Refining an antibody Fv against a bacterial cupin barrel protein

The antibody covered a loop on its target, a bacterial Cupin 2 conserved barrel domain-containing protein, along with parts of the neighboring strands. This surface mixed aromatic rings with acidic side chains. All structures and outcomes described here were computed, and none was measured.

Target sequence: MEDFKITRVYADQNGDSRFAEVSKPLRHAGDIGFLSEPEQVETISFRKVVPGYDYDFHTAPARQYIILLDGEIEIETSLGEKKQFKAGEILLMEDTTGKGHKTRNLLPQVRHSIFVTLKD

Starting Fv: VH: QVQLVQSGAEVKKPGASVKVSCKASGYDLTYIIINWVRQAPGQGLEWMGWIELEEGETNYAQKVQGRVTMTADTSTSTAYMDLRSLRSDDTAVYYCARYSFNSDWPGSPRMKVWGQGTTVTVSS VL: DIVMTQTPLSLSVTPGQPASISCKSSQSLRNEWRVTPLYWYLQKPGQPPQLLIYEVSFRSSGVPDRFSGSGSGTDFTLKISRVEAEDVGIYYCMQNLDGLATFGQGTKVEIK

Numbering runs sequentially along each chain. Antibody residues are marked VH or VL, and unmarked ones belong to the target. Initially, CDR-H3 lay along Y53, D54, D56 and H58 and reached R47, while VL covered F57 through A62. Each trial altered the best design so far, called the parent.

The first trial combined VH W105L and VH P109F in CDR-H3. The variant showed improved predicted binding and became the parent. The tryptophan had touched H58, A60, P61 and Q64 and made a backbone hydrogen bond to R47. Leucine kept only H58 and P61, suggesting that a smaller hydrophobic group sufficed. VH position 109 had no steady target contact with either residue, so the contacts did not explain the gain.

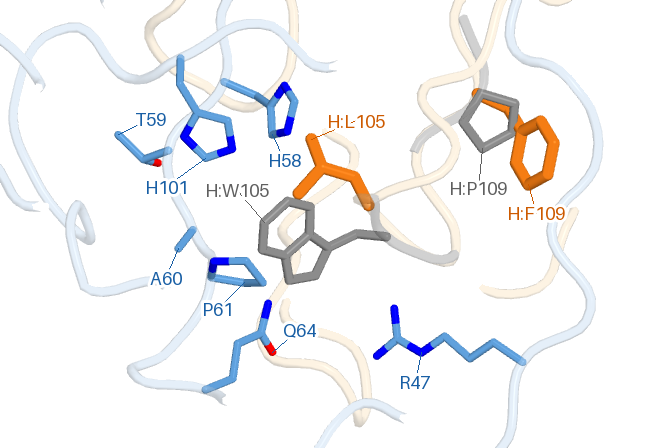
VH W105L and VH P109F near R47, H58 and P61, with old side chains gray, new ones orange and target residues blue. These views use one predicted model apiece and draw its polar contacts as dashes; a bond that most other predictions lack is treated as absent in the text.

With VH Y31A, VH P106A and VL S60T, the modelled interaction lost much of its strength against the parent. VH Y31 in CDR-H1 had rested against V50, P51 and V110, and VH P106 against R47, while VL S60 had no regular partner. The variant could not be placed reliably, leaving the cause unresolved.

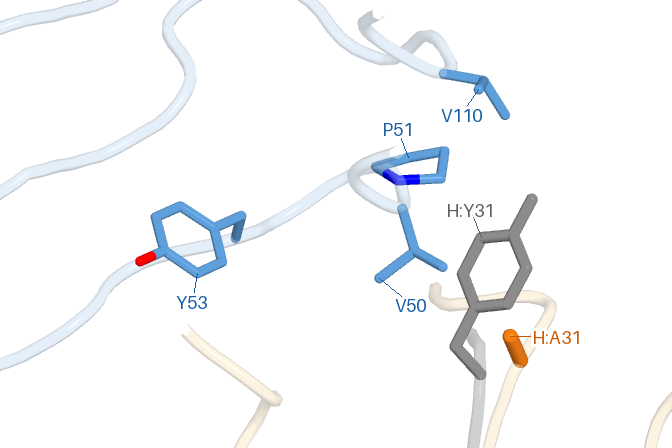
VH Y31A near V50, P51, Y53 and V110.

Next, VH S103D with VL W33Y was predicted to weaken binding. The CDR-H3 serine had touched V49 and hydrogen bonded to R111, whereas the CDR-L1 tryptophan only grazed the target. Aspartate might seem a natural partner for arginine, but burying its charge beside V49 could be costly. No dependable pose emerged to test that idea.

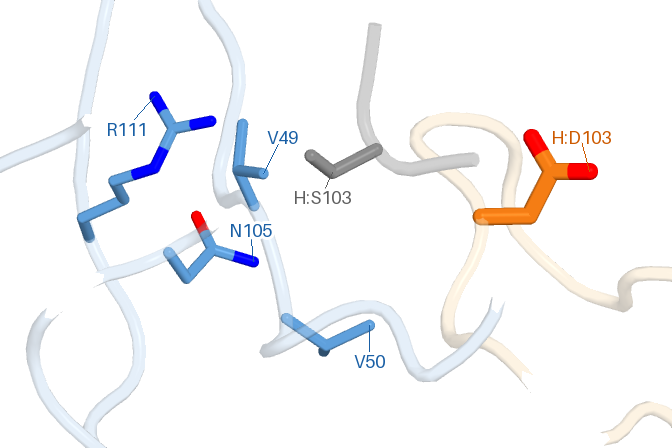
VH S103D overlaid on the parent's pose, near V49, N105 and R111.

The VH Y31L and VL R34I variant was expected to bind far less tightly than the parent. Its placement was uncertain. VL R34, in CDR-L1, had formed a salt bridge with E42 and lain against P61 and A62. Isoleucine cannot pair with an acid, a plausible cost, although the VH tyrosine was lost too.

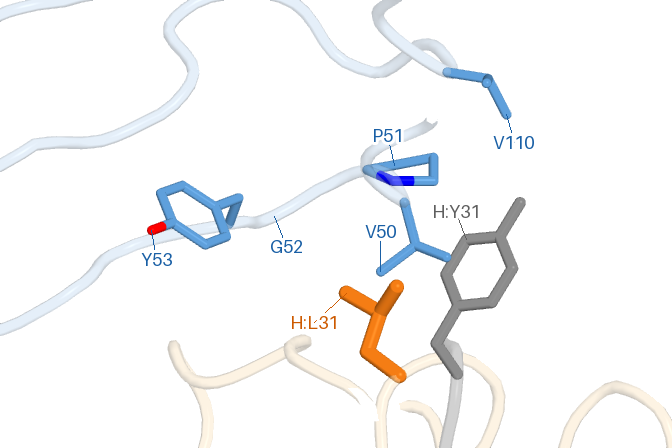
VH Y31L near V50, P51 and V110.

Combining VH S103Q and VL Y54H gave improved predicted binding, and both changes were carried forward. The longer, neutral glutamine kept the V49 contact and the R111 hydrogen bond while adding one to N105. In the VL framework, histidine gave up the tyrosine's contacts with F57 but hydrogen bonded to D56. Either new polar contact could have helped.

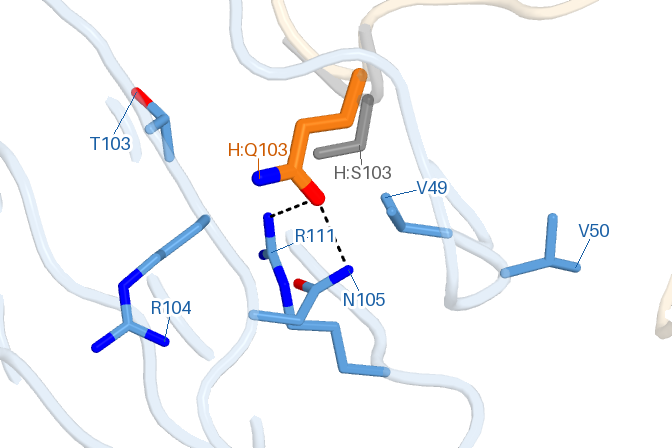
VH S103Q near V49, N105 and R111.

With VH D104T, VH P106R and VL H54F, the computed interaction became much weaker, and no reliable pose was found. VH D104 had hydrogen bonded to H58, H101 and T103, a network that threonine would struggle to reproduce. The new arginine brought positive charge near R47, and phenylalanine could not hydrogen bond to D56. Each was a possible liability.

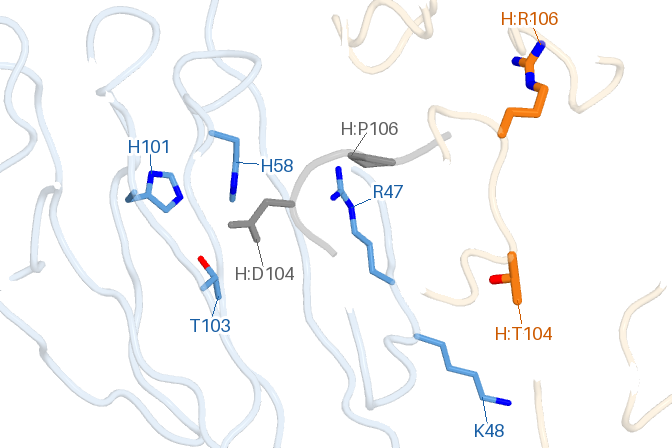
VH D104T and VH P106R overlaid on the parent's pose, near R47, H58, H101 and T103.

VH D28E together with VH F101S was predicted to weaken binding. In CDR-H3, serine kept the backbone hydrogen bond with D54 but lost the phenylalanine's contacts with V50 and Y53. In CDR-H1, glutamate lost the aspartate's contact with G52. Backbone pairing apparently could not make up for the missing packing.

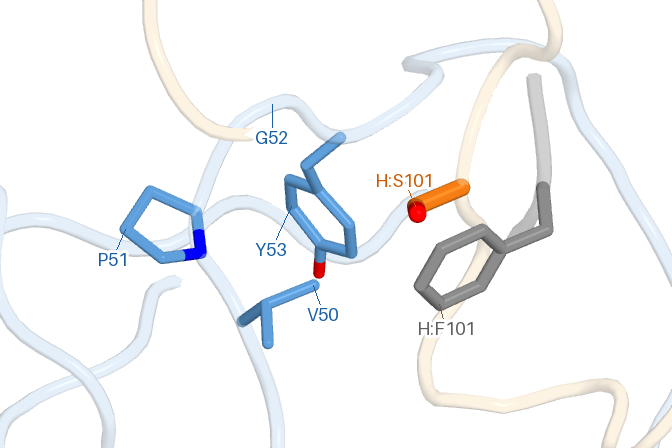
VH F101S near V50, Y53 and G52.

The variant carrying VH D28Y, VH Y31F and VH Q103Y was expected to bind much less tightly. It had no trustworthy pose. A rigid tyrosine may have fitted poorly where glutamine reached N105 and R111, but the two changes beside V50, P51 and G52 could also have been responsible.

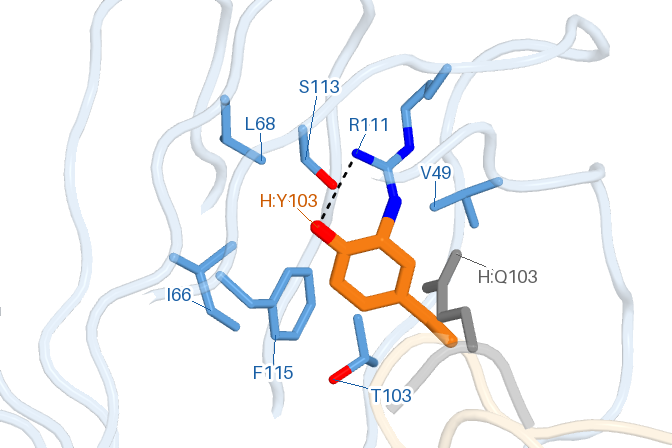
VH Q103Y near V49, T103 and R111.

VH D28Q, VH N102E and VL R34K together showed sharply reduced predicted binding, with an uncertain pose. VH N102, in CDR-H3, had hydrogen bonded to H58 and the D54 backbone. Glutamate there would face the acidic D54 and D56, suggesting repulsion. Lysine preserved the charge of VL R34, though perhaps not its bridges to E42 and D120.

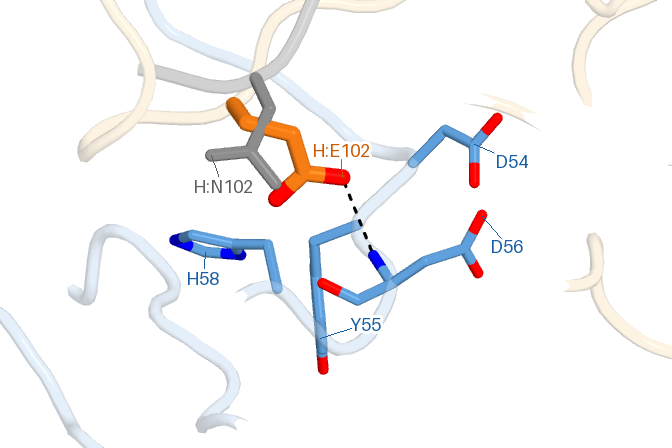
VH N102E near D54, D56 and H58.

With VH Y31D and VH N102Y, the modelled interaction fell far below the parent's. Aspartate put a charge beside the nonpolar V50 and P51, and tyrosine replaced a compact hydrogen-bonding amide with a bulky ring. Without a credible pose, both remained tentative explanations.

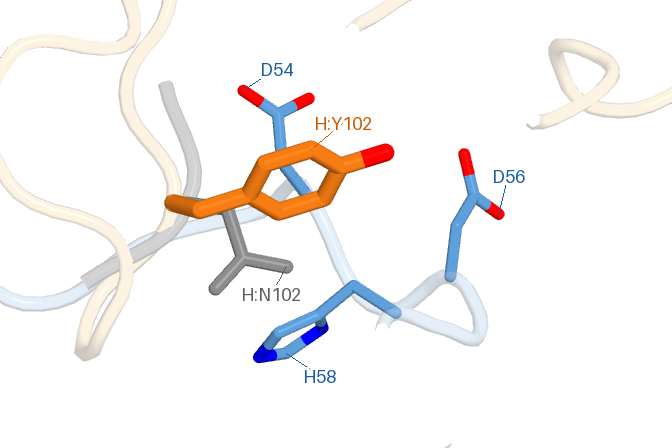
VH N102Y near D54, D56 and H58.

The pairing of VH F101V and VH R110Y was predicted to weaken binding. Valine lost the ring's contacts with V50 and Y53 and only brushed D54. Tyrosine still touched D54 but could not replace the arginine's salt bridge. New VL hydrogen bonds to S45 and D56 seemingly did not compensate.

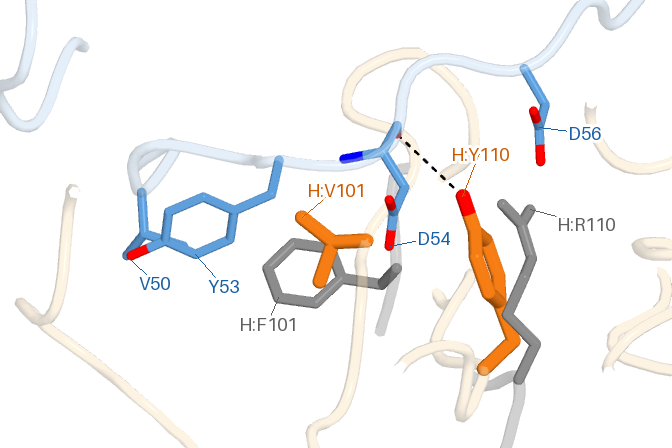
VH F101V and VH R110Y near V50, Y53, D54 and D56.

The VH N102H and VL S61D variant was expected to bind less tightly than the parent. Histidine hydrogen bonded to R47 and D56, but lost the asparagine's bonds to H58 and the D54 backbone, and VH Q103 left V49. VL position 61, in CDR-L2, stayed at the fringe of D56, where added negative charge may have been unwelcome.

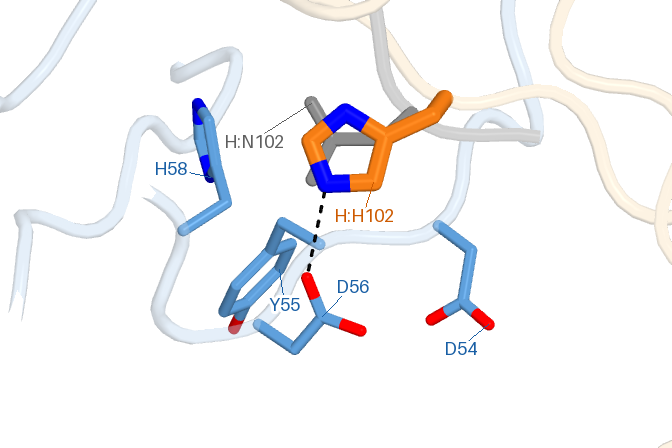
VH N102H near D54, D56 and H58.

VH T30I with VL H54Y showed reduced predicted binding. VH position 30 hardly reached P51 with either side chain. The restored VL tyrosine regained F57 but lost the hydrogen bond to D56, and both VH F101 and VH N102 lost bonds to the D54 backbone. Contacts with the two aspartates appeared to matter more than covering F57.

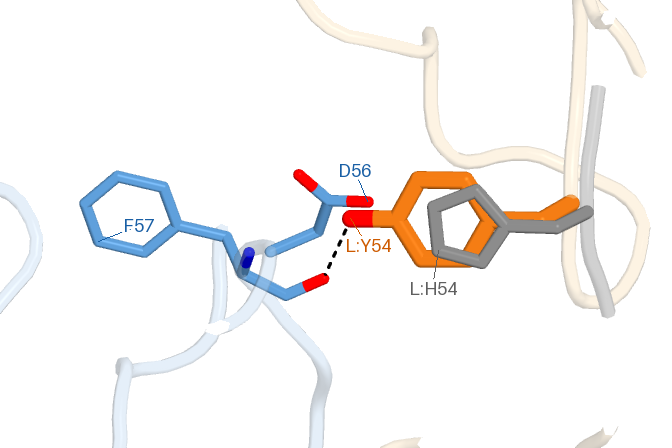
VL H54Y near D56 and F57.

With VH Y31A, VH S100T and VL F58N, the computed interaction gained strength, giving a new parent. Threonine in CDR-H3 added a hydrogen bond to D54, which serine had merely touched. Asparagine in CDR-L2 stayed against H58 and traded packing with T59 for a bond to its backbone. Alanine gave up V50 and P51, so the VH tyrosine was dispensable in this setting, despite the earlier losses in variants that replaced it.

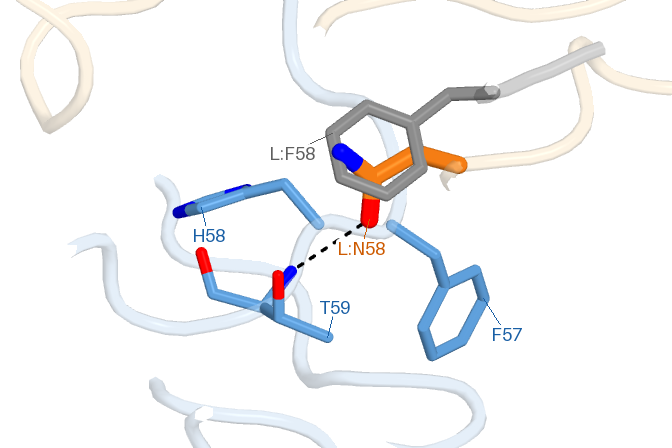
VL F58N near F57, H58 and T59.

VH F101W with VL S60A was predicted to strengthen binding, and both were kept. The larger ring retained Y53 and reached G52, while its backbone bonded to Y53 as well as D54. VH D28 and VH T30 also engaged Y53, although VH Q103 lost its R111 bond and VH P106 left R47. VL position 60 still lacked a steady contact, making tryptophan the likelier contributor.

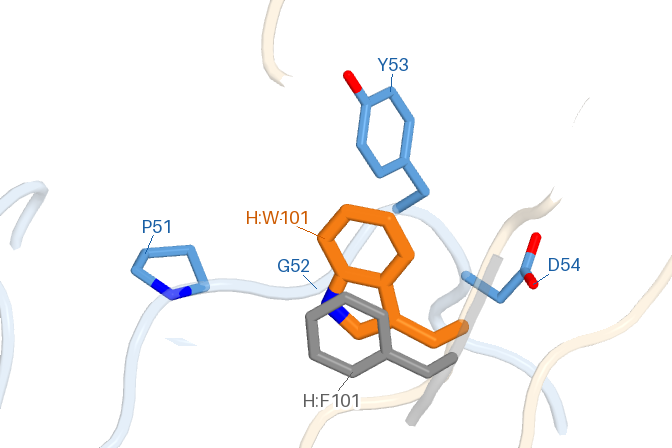
VH F101W near G52, Y53 and D54.

This design was the best overall, with a confidently modelled interface and much stronger predicted binding than the start. It carried VH Y31A, S100T, F101W, S103Q, W105L and P109F, plus VL Y54H, F58N and S60A.

Final Fv: VH: QVQLVQSGAEVKKPGASVKVSCKASGYDLTAIIINWVRQAPGQGLEWMGWIELEEGETNYAQKVQGRVTMTADTSTSTAYMDLRSLRSDDTAVYYCARYTWNQDLPGSFRMKVWGQGTTVTVSS VL: DIVMTQTPLSLSVTPGQPASISCKSSQSLRNEWRVTPLYWYLQKPGQPPQLLIHEVSNRASGVPDRFSGSGSGTDFTLKISRVEAEDVGIYYCMQNLDGLATFGQGTKVEIK

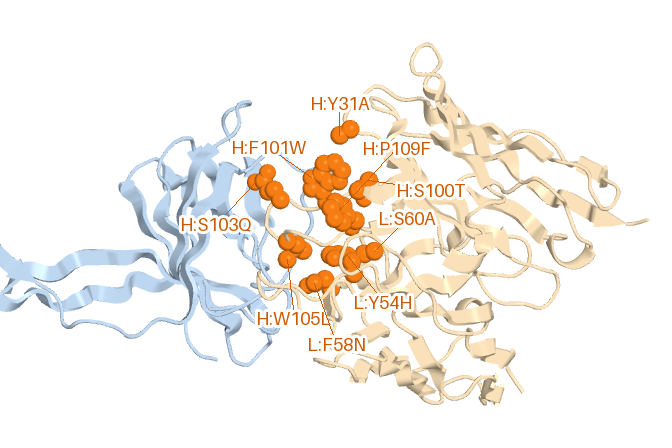
The final complex, with the target pale blue, the binder pale orange and side chains that differ from the start as orange spheres.

For this target, the predictions favored a large aromatic at VH 101 against Y53, with backbone pairing to D54. Around D54 and D56, they favored hydrogen-bond donors (VH T100, VH N102 and VL H54) backed by positive charge (VH R110 and VH K112). The best design also held a neutral amide at VH 103 for N105, aspartate at VH 104 for H58 and T103, leucine at VH 105 against P61, arginine at VL 34 for E42, and asparagine at VL 58 for the T59 backbone. The predictions argued against shrinking VH 101, placing acids or rings at VH 102 or VH 103, and removing the charged partners of the target's acids. Because the changes came in groups, these preferences remained inferences.